The target is a bifunctional inhibitor/plant lipid transfer protein/seed storage helical domain-containing protein from Eucalyptus.

Target sequence: MTRKGPSPLVTSLLVTALILSSQLAPRVEAVCDASRLLPCLPAFGSPYVQPTAECCGRLKEQQPCLCDFMKDPRYRKYVDSPRAKEILQTCQIPYPRC

Starting antibody Fv, with each chain numbered sequentially: VH: EVQLQQSGPELVKPGASVKMSCKASGYTFTVGVMHWNKQSHGKSLEWIGYIIPYYGQTGYNHKFKGKATLTVDKSSSTAYMDVRTLTSEDSAVYYCGRWDPFDDDYWGQGTTLTVSS VL: DVLMTQTPLSLPVSLGDQASISCRSSQTLLDKFGNNLLEWYLQKPGQSPKLLIYKASNRISGVPDRFSGSGSGTDFTLKISRVEAEDLGVYYCFQSLQIPFTFGGGTKLEIK

A model of the two together, with the target as the first chain:
């Protein structure tokens, strides 16, 4: 948020630099959170449980991160599996090309 | 290792209700689905229903709708089945079971229910 | 409801024989992904059932390769190439495509 104190020129340069830095931050940090996929756990664990609308929404939200999750040993069992392909297909989400 | 420990045998009178338990250990309780099955003496298995521990959502075999009620307690990793308005036809061994497409299917040891006047 | 019909009801064998158990469903068990949602269980005396085969043909880890599952759609077979004493018990097929999920009536594999 705004900080008051320095001259208007210095303040303007600092705000510009902060904005540019945040815009250049890796998109992964701003978006990726595997805990957002917790509503999908039942569908990942059972072939007859269909993903809910909440699960599908969370997968769409985390779609840019799926390749990172597939490389992470904590999540790979779930997201790099034949069942994950079925879930993504049901949610109409393209399977990521990693 | 995955274990499903079921409550002990029950001897009850017709018209009563019974609540049996299935305590899970060795896996994340909220992943997947817990199933319940009935096996009457000398007969095949019947699927009663499932419960999704994460949501508490259930699905029932229509034959058991209103007869059996499935619940979970996430804090103790325990699934419950309440069987109501008991008759001699409810005498059976009841199994809880966990099915996981990444691991083996696991069953409890069964709870024997005897309904006798 | 999907009716699961197993034959035979009783299968007497000598140790070392081949055994074949049939399961027929009243409706296809193929899902939209091409999986046959058909399982085989063995229940030994005094024990709970144990899963042997899932999706018609995939053995669970630790199940000997003398067990094989085959079939598609409505007709499925479990074969045991050389029966051993530990294989005796009641075999059930099970469909998990449609609620209510349903078991076959069982096939008792027993010594002649």
């Amino acid at each position: 948020m705004t900080r008051k104190g320095p001259s208007p020129l210095v303040t303007s340069l600092l705000v510009t630099a902060l904005i540019l830095s945040s815009q250049l931050a890796p998109r992964v940090e701003a978006v990726c959170d595997a805990s957002r996929l917790l509503p999908c756990l039942p569908a990942f664990g059972s072939p007859y449980v269909q993903p809910t609308a909440e699960c599908c929404g969370r997968l769409k939200e985390q779609q840019p991160c799926l390749c990172d999750f597939m490389k992470d040993p904590r999540y790979r069992k779930y997201v790099d599996s034949p069942r994950a392909k079925e879930i993504l297909q049901t949610c109409q989400i393209p399977y990521p090309r990693c | 290792e995955v274990q499903l420990q079921q409550s002990g045998p029950e001897l009850v009178k017709p018209g009563a209700s019974v609540k049996m338990s299935c305590k899970a250990s060795g896996y994340t309780f909220t992943v997947g689905v817990m199933h319940w099955n009935k096996q009457s003496h000398g007969k095949s298995l019947e699927w009663i229903g499932y419960i999704i521990p994460y949501y508490g959502q259930t699905g029932y075999n229509h034959k058991f709708k209103g007869k059996a009620t499935l619940t979970v307690d996430k804090s103790s990793s325990t699934a419950y089945m309440d069987v109501r308005t008991l008759t001699s036809e409810d005498s059976a061994v009841y199994y809880c079971g966990r099915w996981d497409p990444f691991d083996d299917d696991y069953w409890g040891q069964g709870t024997t229910l005897t309904v006798s006047s | 409801d999907v009716l699961m019909t197993q034959t035979p009801l009783s299968l007497p064998v000598s140790l070392g024989d081949q055994a074949s158990i049939s399961c027929r469903s009243s409706q296809t068990l193929l899902d939209k992904f091409g999986n046959n949602l058909l399982e085989w269980y063995l229940q030994k005396p005094g024990q709970s059932p144990k899963l042997l085969i899932y999706k018609a043909s995939n053995r669970i880890s630790g199940v000997p390769d003398r067990f094989s599952g085959s079939g598609s759609g409505t007709d499925f077979t479990l074969k045991i190439s050389r029966v051993e004493a530990e294989d005796l018990g009641v075999y059930y097929c099970f469909q998990s495509l449609q609620i209510p999920f349903t078991f076959g009536g069982g096939t008792k594999l027993e010594i002649k």

All structures described here are computed models, and the binding outcomes drawn from them are predictions, not measurements.

Problem: Trial 1 makes the heavy-chain substitution p.Trp99His in CDR-H3 of the starting design. How does it fare?

Solution: It is predicted to boost binding, and this variant becomes the working design. Tryptophan rests against target Pro47, whereas histidine forms a hydrogen bond with the next loop residue, target Tyr48. Heavy-chain Gly32 also gains a backbone hydrogen bond to target Leu41. A smaller, polar ring may better suit the space beside the tyrosine.

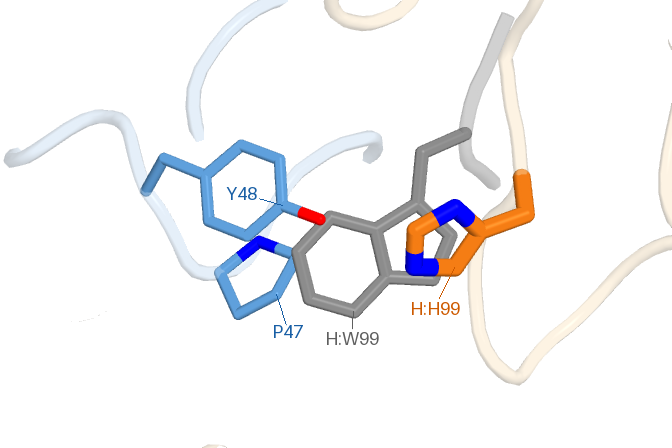
Heavy-chain p.Trp99His beside target Pro47 and Tyr48, with the old side chain gray, the new one orange and the target residues blue. Each close-up shows one of several predicted models, with close polar atoms joined by dashes; the text counts only contacts that most of the models share.

Problem: Trial 2 adds a side chain in CDR-H1 with heavy-chain p.Gly32Val. What follows?

Solution: A boost in binding is predicted, so the working design takes on the valine. The backbone bond to target Leu41 disappears, and valine makes no lasting contact itself. Elsewhere, heavy-chain Tyr50 meets target Tyr48, heavy-chain Tyr55 hydrogen-bonds to target Thr52, and light-chain Leu37 reaches target Pro47, while some packing on target Pro42, Ser46 and Tyr78 is lost. The benefit seems indirect, perhaps because valine restricts a loop that glycine leaves flexible.

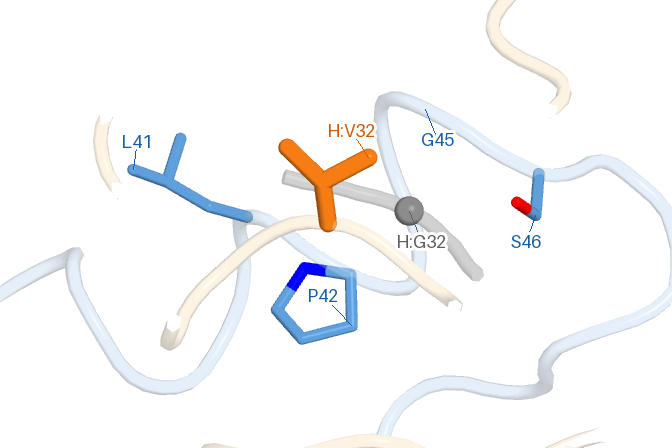
Heavy-chain p.Gly32Val with target Leu41, Pro42, Gly45 and Ser46.

Problem: What does heavy-chain p.Phe102Leu, in CDR-H3, do in trial 3?

Solution: Predicted binding is about the same, and the working design keeps phenylalanine. The ring lies against target Lys77 and Tyr78, while leucine reaches only Tyr78. A hydrophobic contact with that tyrosine may be enough here.

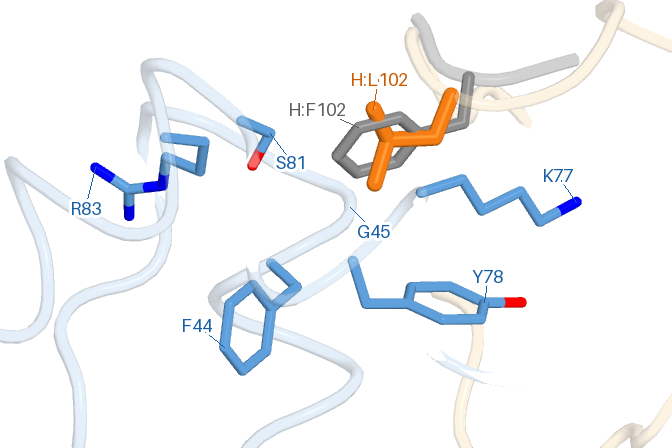
Heavy-chain p.Phe102Leu among target residues including Lys77 and Tyr78.

Problem: Trial 4 lengthens an acidic CDR-H3 side chain through heavy-chain p.Asp100Glu. What is the effect?

Solution: The substitution is predicted to leave binding much as it is, and is not adopted. Aspartate only grazes target Gly45, and glutamate grazes target Gly45 and Tyr78. The charge is conserved, and the extra reach yields no firm contact.

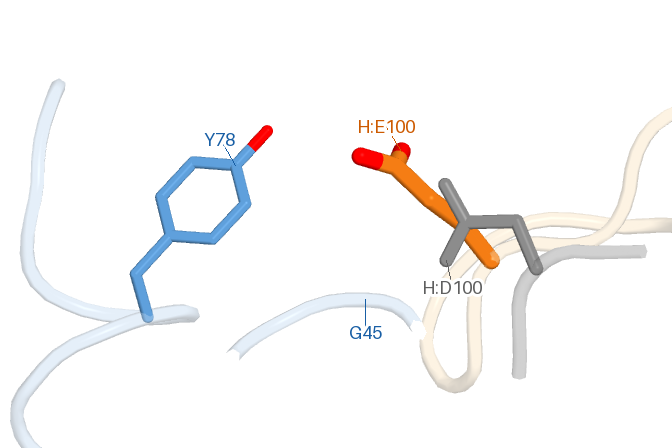
Heavy-chain p.Asp100Glu near target Gly45 and Tyr78.

Problem: Trial 5 turns to CDR-L3 with light-chain p.Phe101Leu. How does it compare with the working design?

Solution: It is predicted to diminish binding greatly, so phenylalanine stays. The original ring presses against target Tyr48. The leucine variant cannot be placed reliably on the target, so its contacts offer no explanation.

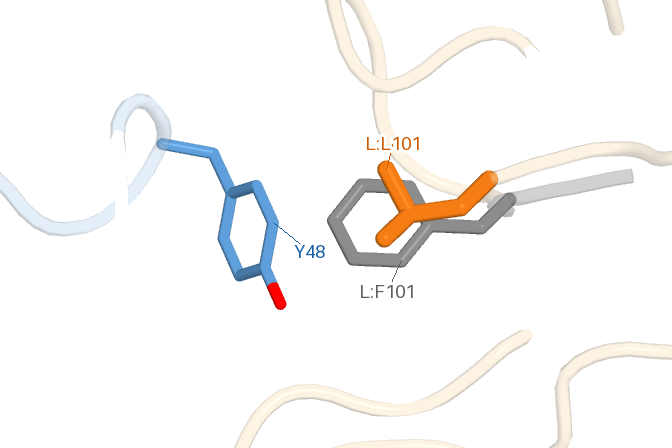
Light-chain p.Phe101Leu with target Tyr48.

Problem: In trial 6, light-chain p.Phe33Tyr adds a hydroxyl in CDR-L1. Does it help or hinder?

Solution: Binding is predicted to diminish, and the substitution is dropped. Phenylalanine lies along target Glu86 and Gln89. Tyrosine instead contacts target Pro82, Arg83 and Glu86, hydrogen-bonding to the last, which also gains a salt bridge from light-chain Lys32. However, light-chain Asn35 loses its hydrogen bond to that glutamate, and heavy-chain His35 and light-chain Ser96 stop packing against target Tyr48. The new polar contacts apparently fail to repay those losses.

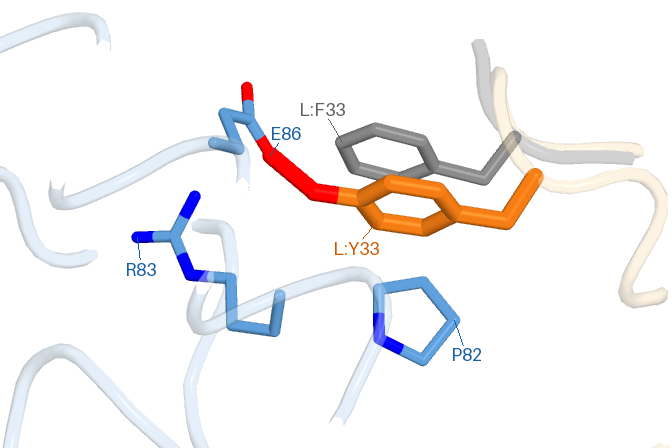
Light-chain p.Phe33Tyr near target Pro82, Arg83 and Glu86, with the old binder overlaid on the new pose.

Problem: Trial 7 tries light-chain p.Phe33Val at the same site. What happens with a short, branched side chain?

Solution: Valine is predicted to diminish binding sharply and is not kept. It merely brushes target Glu86 and misses Gln89. Light-chain Asn35 again loses its hydrogen bond, while light-chain Leu37 and Ser96 lose contact with target Pro47 and Tyr48, respectively. Together with the tyrosine result, this suggests that a large ring without a hydroxyl helps seat the light chain.

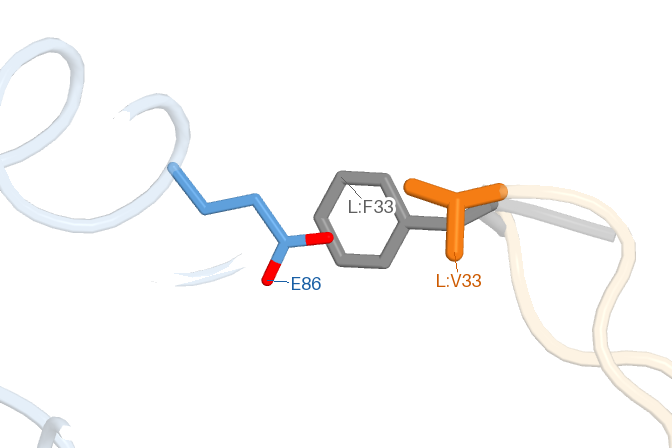
Light-chain p.Phe33Val by target Glu86, with the old binder superimposed on the new pose.

Problem: What comes of heavy-chain p.His35Leu, the CDR-H1 substitution in trial 8?

Solution: The prediction is diminished binding, so histidine remains. Histidine both packs against target Tyr48 and hydrogen-bonds to it, whereas leucine has no polar group and hardly reaches it. Heavy-chain His99 picks up packing on the tyrosine, but this apparently does not compensate.

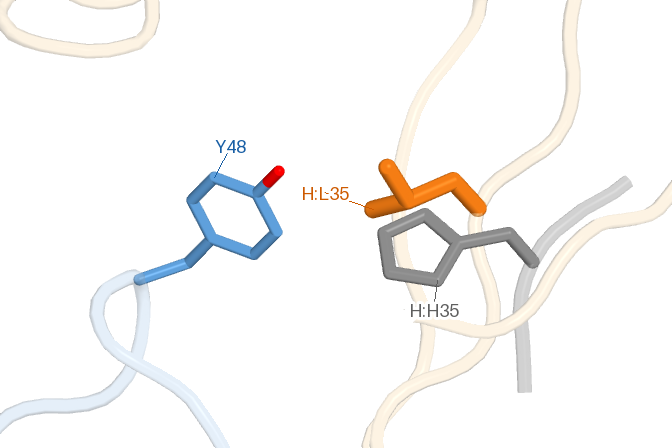
Heavy-chain p.His35Leu next to target Tyr48.

Problem: Trial 9 places a beta-branched residue in CDR-L3 with light-chain p.Phe101Ile. What is the outcome?

Solution: Isoleucine is predicted to diminish binding severely and is set aside. It removes the ring that meets target Tyr48, but the modelled complex is too uncertain to show what replaces that contact.

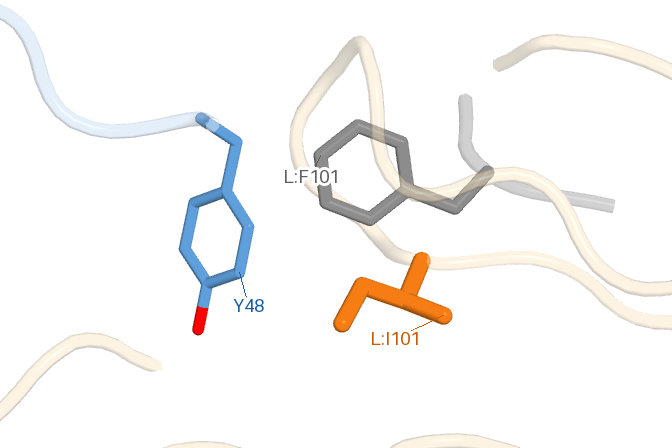
Light-chain p.Phe101Ile with target Tyr48.

Problem: How does a small polar residue fare there, with light-chain p.Phe101Ser in trial 10?

Solution: Predicted binding is greatly diminished, and the working design stands. Serine scarcely reaches target Tyr48, which also loses its hydrogen bond to heavy-chain His35 and its packing with heavy-chain Tyr50. Phenylalanine may therefore hold the tyrosine where the heavy chain can engage it.

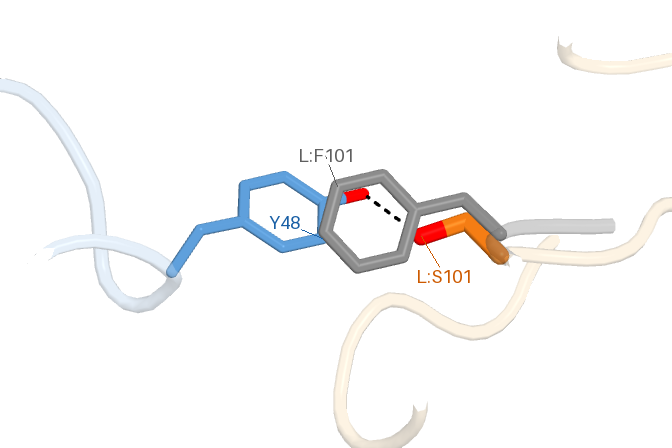
Light-chain p.Phe101Ser beside target Tyr48.

Problem: Trial 11 offers the same site another aromatic ring, through light-chain p.Phe101Tyr. What results?

Solution: This too is predicted to diminish binding greatly, and is discarded. The new ring still contacts target Tyr48, yet the heavy-chain His35 hydrogen bond and Tyr50 packing are lost, and heavy-chain Phe102 leaves target Tyr78. The added hydroxyl may disturb a closely fitted pocket.

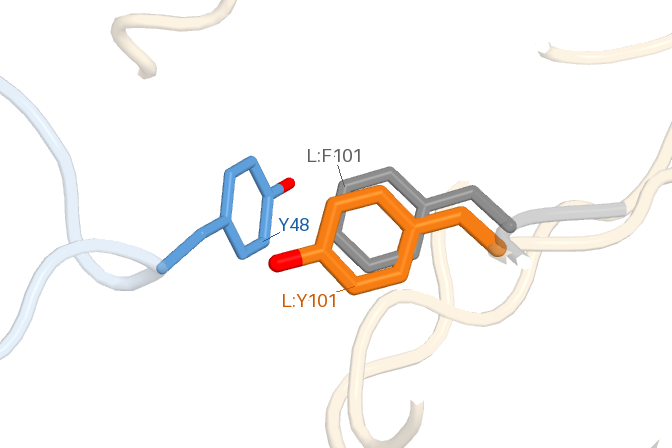
Light-chain p.Phe101Tyr alongside target Tyr48.

Problem: Trial 12 moves to CDR-H2 with heavy-chain p.Ile52Ser. How does the design respond?

Solution: Binding is predicted to diminish steeply, so isoleucine is retained. It nestles against target Pro42 and Val49, a nonpolar patch that serine would probably cover poorly. The variant has no dependable modelled placement to confirm this.

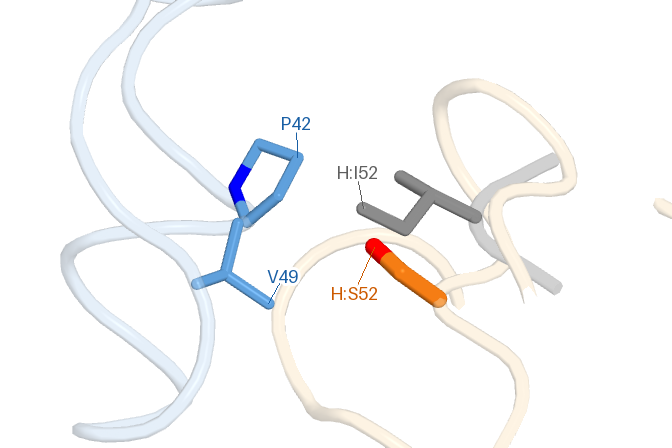
Heavy-chain p.Ile52Ser with target Pro42 and Val49.

Problem: What is the effect of heavy-chain p.Tyr55Leu, also in CDR-H2, in trial 13?

Solution: Leucine is predicted to diminish binding by a wide margin and is rejected. Tyrosine hydrogen-bonds to the backbone of target Pro39 and to target Thr52, and also leans on the threonine. Leucine keeps no stable contact, probably because it lacks both the reach and the hydroxyl.

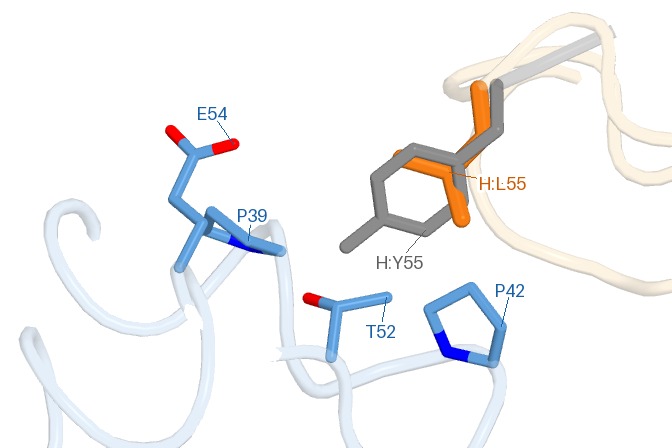
Heavy-chain p.Tyr55Leu near target Pro39, Pro42, Thr52 and Glu54.

Problem: Trial 14 changes the neighbouring residue with heavy-chain p.Tyr54Ala. How does that turn out?

Solution: Greatly diminished binding is predicted, and tyrosine stays. Its ring covers target Leu38 and Pro39 on a helix, whereas alanine finds no steady partner. Heavy-chain Tyr55 also loses hold of target Thr52, and light-chain Ser96 of target Tyr48, suggesting that the ring supports contacts beyond its own.

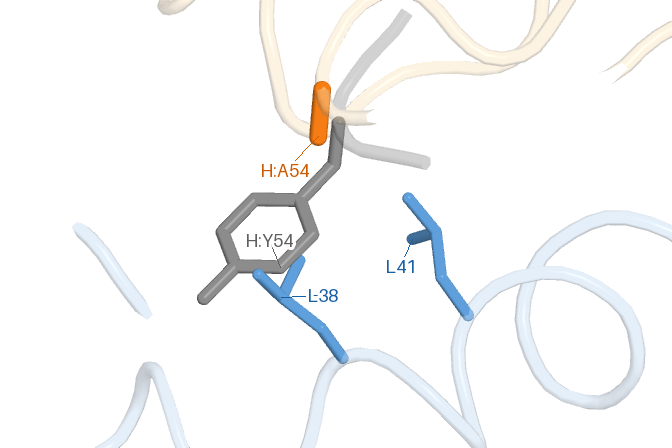
Heavy-chain p.Tyr54Ala near target Leu38 and Leu41, with the old binder overlaid on the new pose.

Problem: In trial 15, heavy-chain p.Pro101Glu exchanges a rigid CDR-H3 residue for a charged one. What happens?

Solution: The substitution is predicted to boost binding and joins the working design. Proline only packs against target Gly45, while glutamate keeps that contact and adds a hydrogen bond between the two backbones. Proline lacks an amide hydrogen and constrains the chain, so the gain may owe more to its removal than to the new charge.

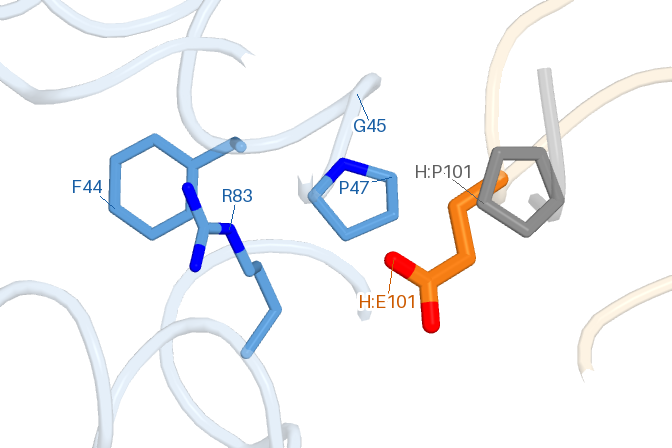
Heavy-chain p.Pro101Glu with target Phe44, Gly45, Pro47 and Arg83.

Problem: Trial 16 applies heavy-chain p.Tyr55Gln to CDR-H2 of the updated working design. How does an amide perform here?

Solution: It is predicted to diminish binding and is not carried forward. Glutamine hydrogen-bonds to target Glu54 but gives up tyrosine's packing and hydrogen bonds with target Pro39 and Thr52. A polar contact elsewhere seems a poor replacement for the ring and hydroxyl together.

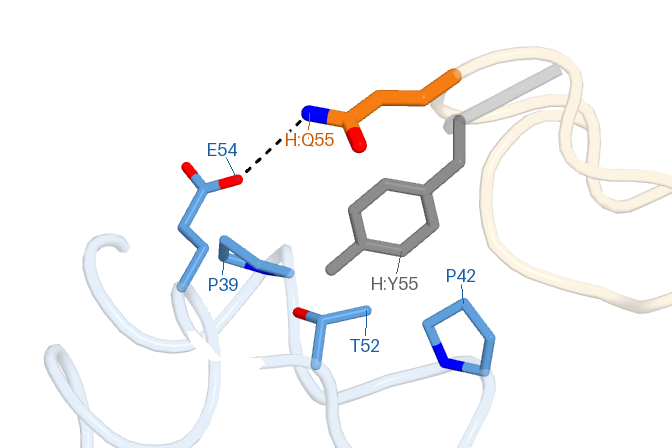
Heavy-chain p.Tyr55Gln among target Pro39, Pro42, Thr52 and Glu54.

Problem: Trial 17 revisits light-chain p.Phe101Leu in CDR-L3, now with heavy-chain Glu101 present. What is the result?

Solution: Once again, binding is predicted to diminish greatly, and phenylalanine is kept. Leucine does pack against target Tyr48 here, as the ring does, although light-chain Lys55 loses contact with target Pro47. These modest changes do not explain so large a decline.

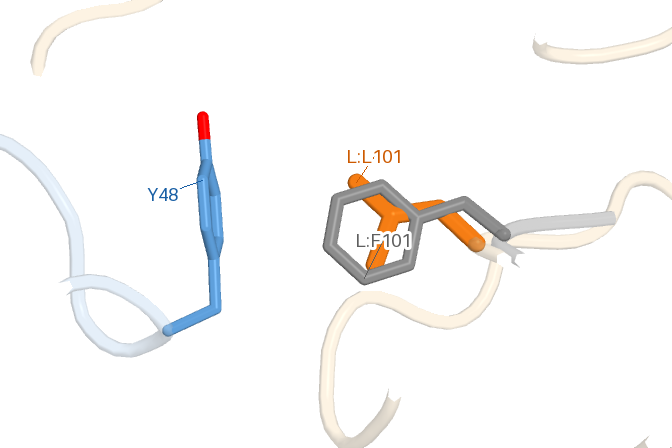
Light-chain p.Phe101Leu next to target Tyr48.

Problem: How does heavy-chain p.Phe102Leu fare in trial 18, beside the new CDR-H3 glutamate?

Solution: Predicted binding holds roughly steady, leaving the working design unchanged. Phenylalanine now contacts target Phe44, Gly45, Lys77 and Tyr78, while leucine keeps only Tyr78. The ring's broader footprint appears to add little.

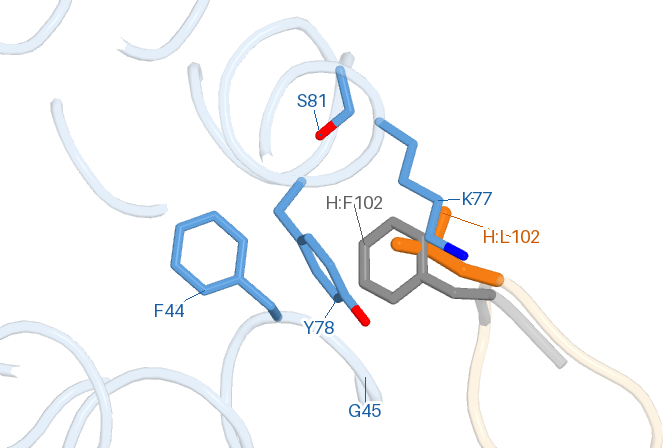
Heavy-chain p.Phe102Leu with target Phe44, Gly45, Lys77, Tyr78 and Ser81.

The best design overall carries heavy-chain p.Gly32Val/p.Trp99His/p.Pro101Glu with an unchanged light chain, a combination predicted to boost binding greatly over the start.

Final sequence: VH: EVQLQQSGPELVKPGASVKMSCKASGYTFTVVVMHWNKQSHGKSLEWIGYIIPYYGQTGYNHKFKGKATLTVDKSSSTAYMDVRTLTSEDSAVYYCGRHDEFDDDYWGQGTTLTVSS VL: DVLMTQTPLSLPVSLGDQASISCRSSQTLLDKFGNNLLEWYLQKPGQSPKLLIYKASNRISGVPDRFSGSGSGTDFTLKISRVEAEDLGVYYCFQSLQIPFTFGGGTKLEIK

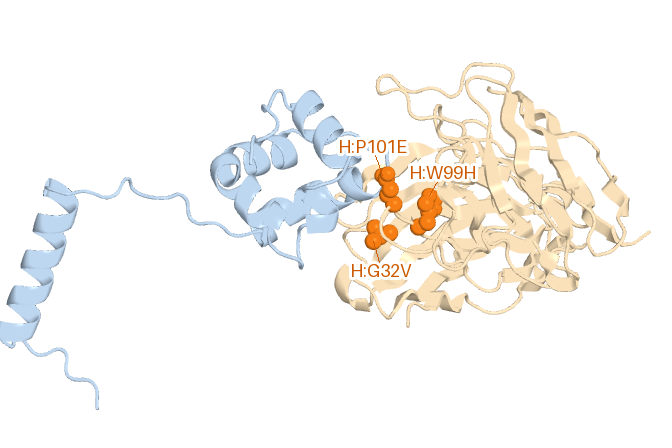
The whole final complex, with the target pale blue, the binder pale orange and the side chains of heavy-chain p.Gly32Val/p.Trp99His/p.Pro101Glu as orange spheres.

The predictions favor a binder that surrounds target Tyr48, with phenylalanine at light-chain 101 and a hydrogen-bonding histidine at heavy-chain 35, accompanied by heavy-chain Tyr50 and light-chain Ser96. Nearby, they favor hydrophobic heavy-chain Ile52 against target Pro42 and Val49, aromatic heavy-chain Tyr54 over target Pro39, and heavy-chain Tyr55 bridging target Pro39 and Thr52. At the target helix bearing Glu86 and Gln89, the preferred arrangement is the plain ring of light-chain Phe33 with a hydrogen bond from light-chain Asn35.

In the heavy chain, the predictions also favor valine over glycine at 32, histidine over tryptophan at 99, and a residue at 101 whose backbone can bond to target Gly45, as glutamate's does. The first two are not among the final design's direct contacts and may act by shaping the loops. Heavy-chain 100 accepts either acidic residue, and heavy-chain 102 accepts leucine or phenylalanine.

The changes to avoid are shrinking the contact residues of CDR-H2, removing the polar ring at heavy-chain 35, and replacing light-chain Phe33 or Phe101, even with tyrosine. In these models, a new hydrogen bond does not guarantee an improvement when established contacts are lost along with it.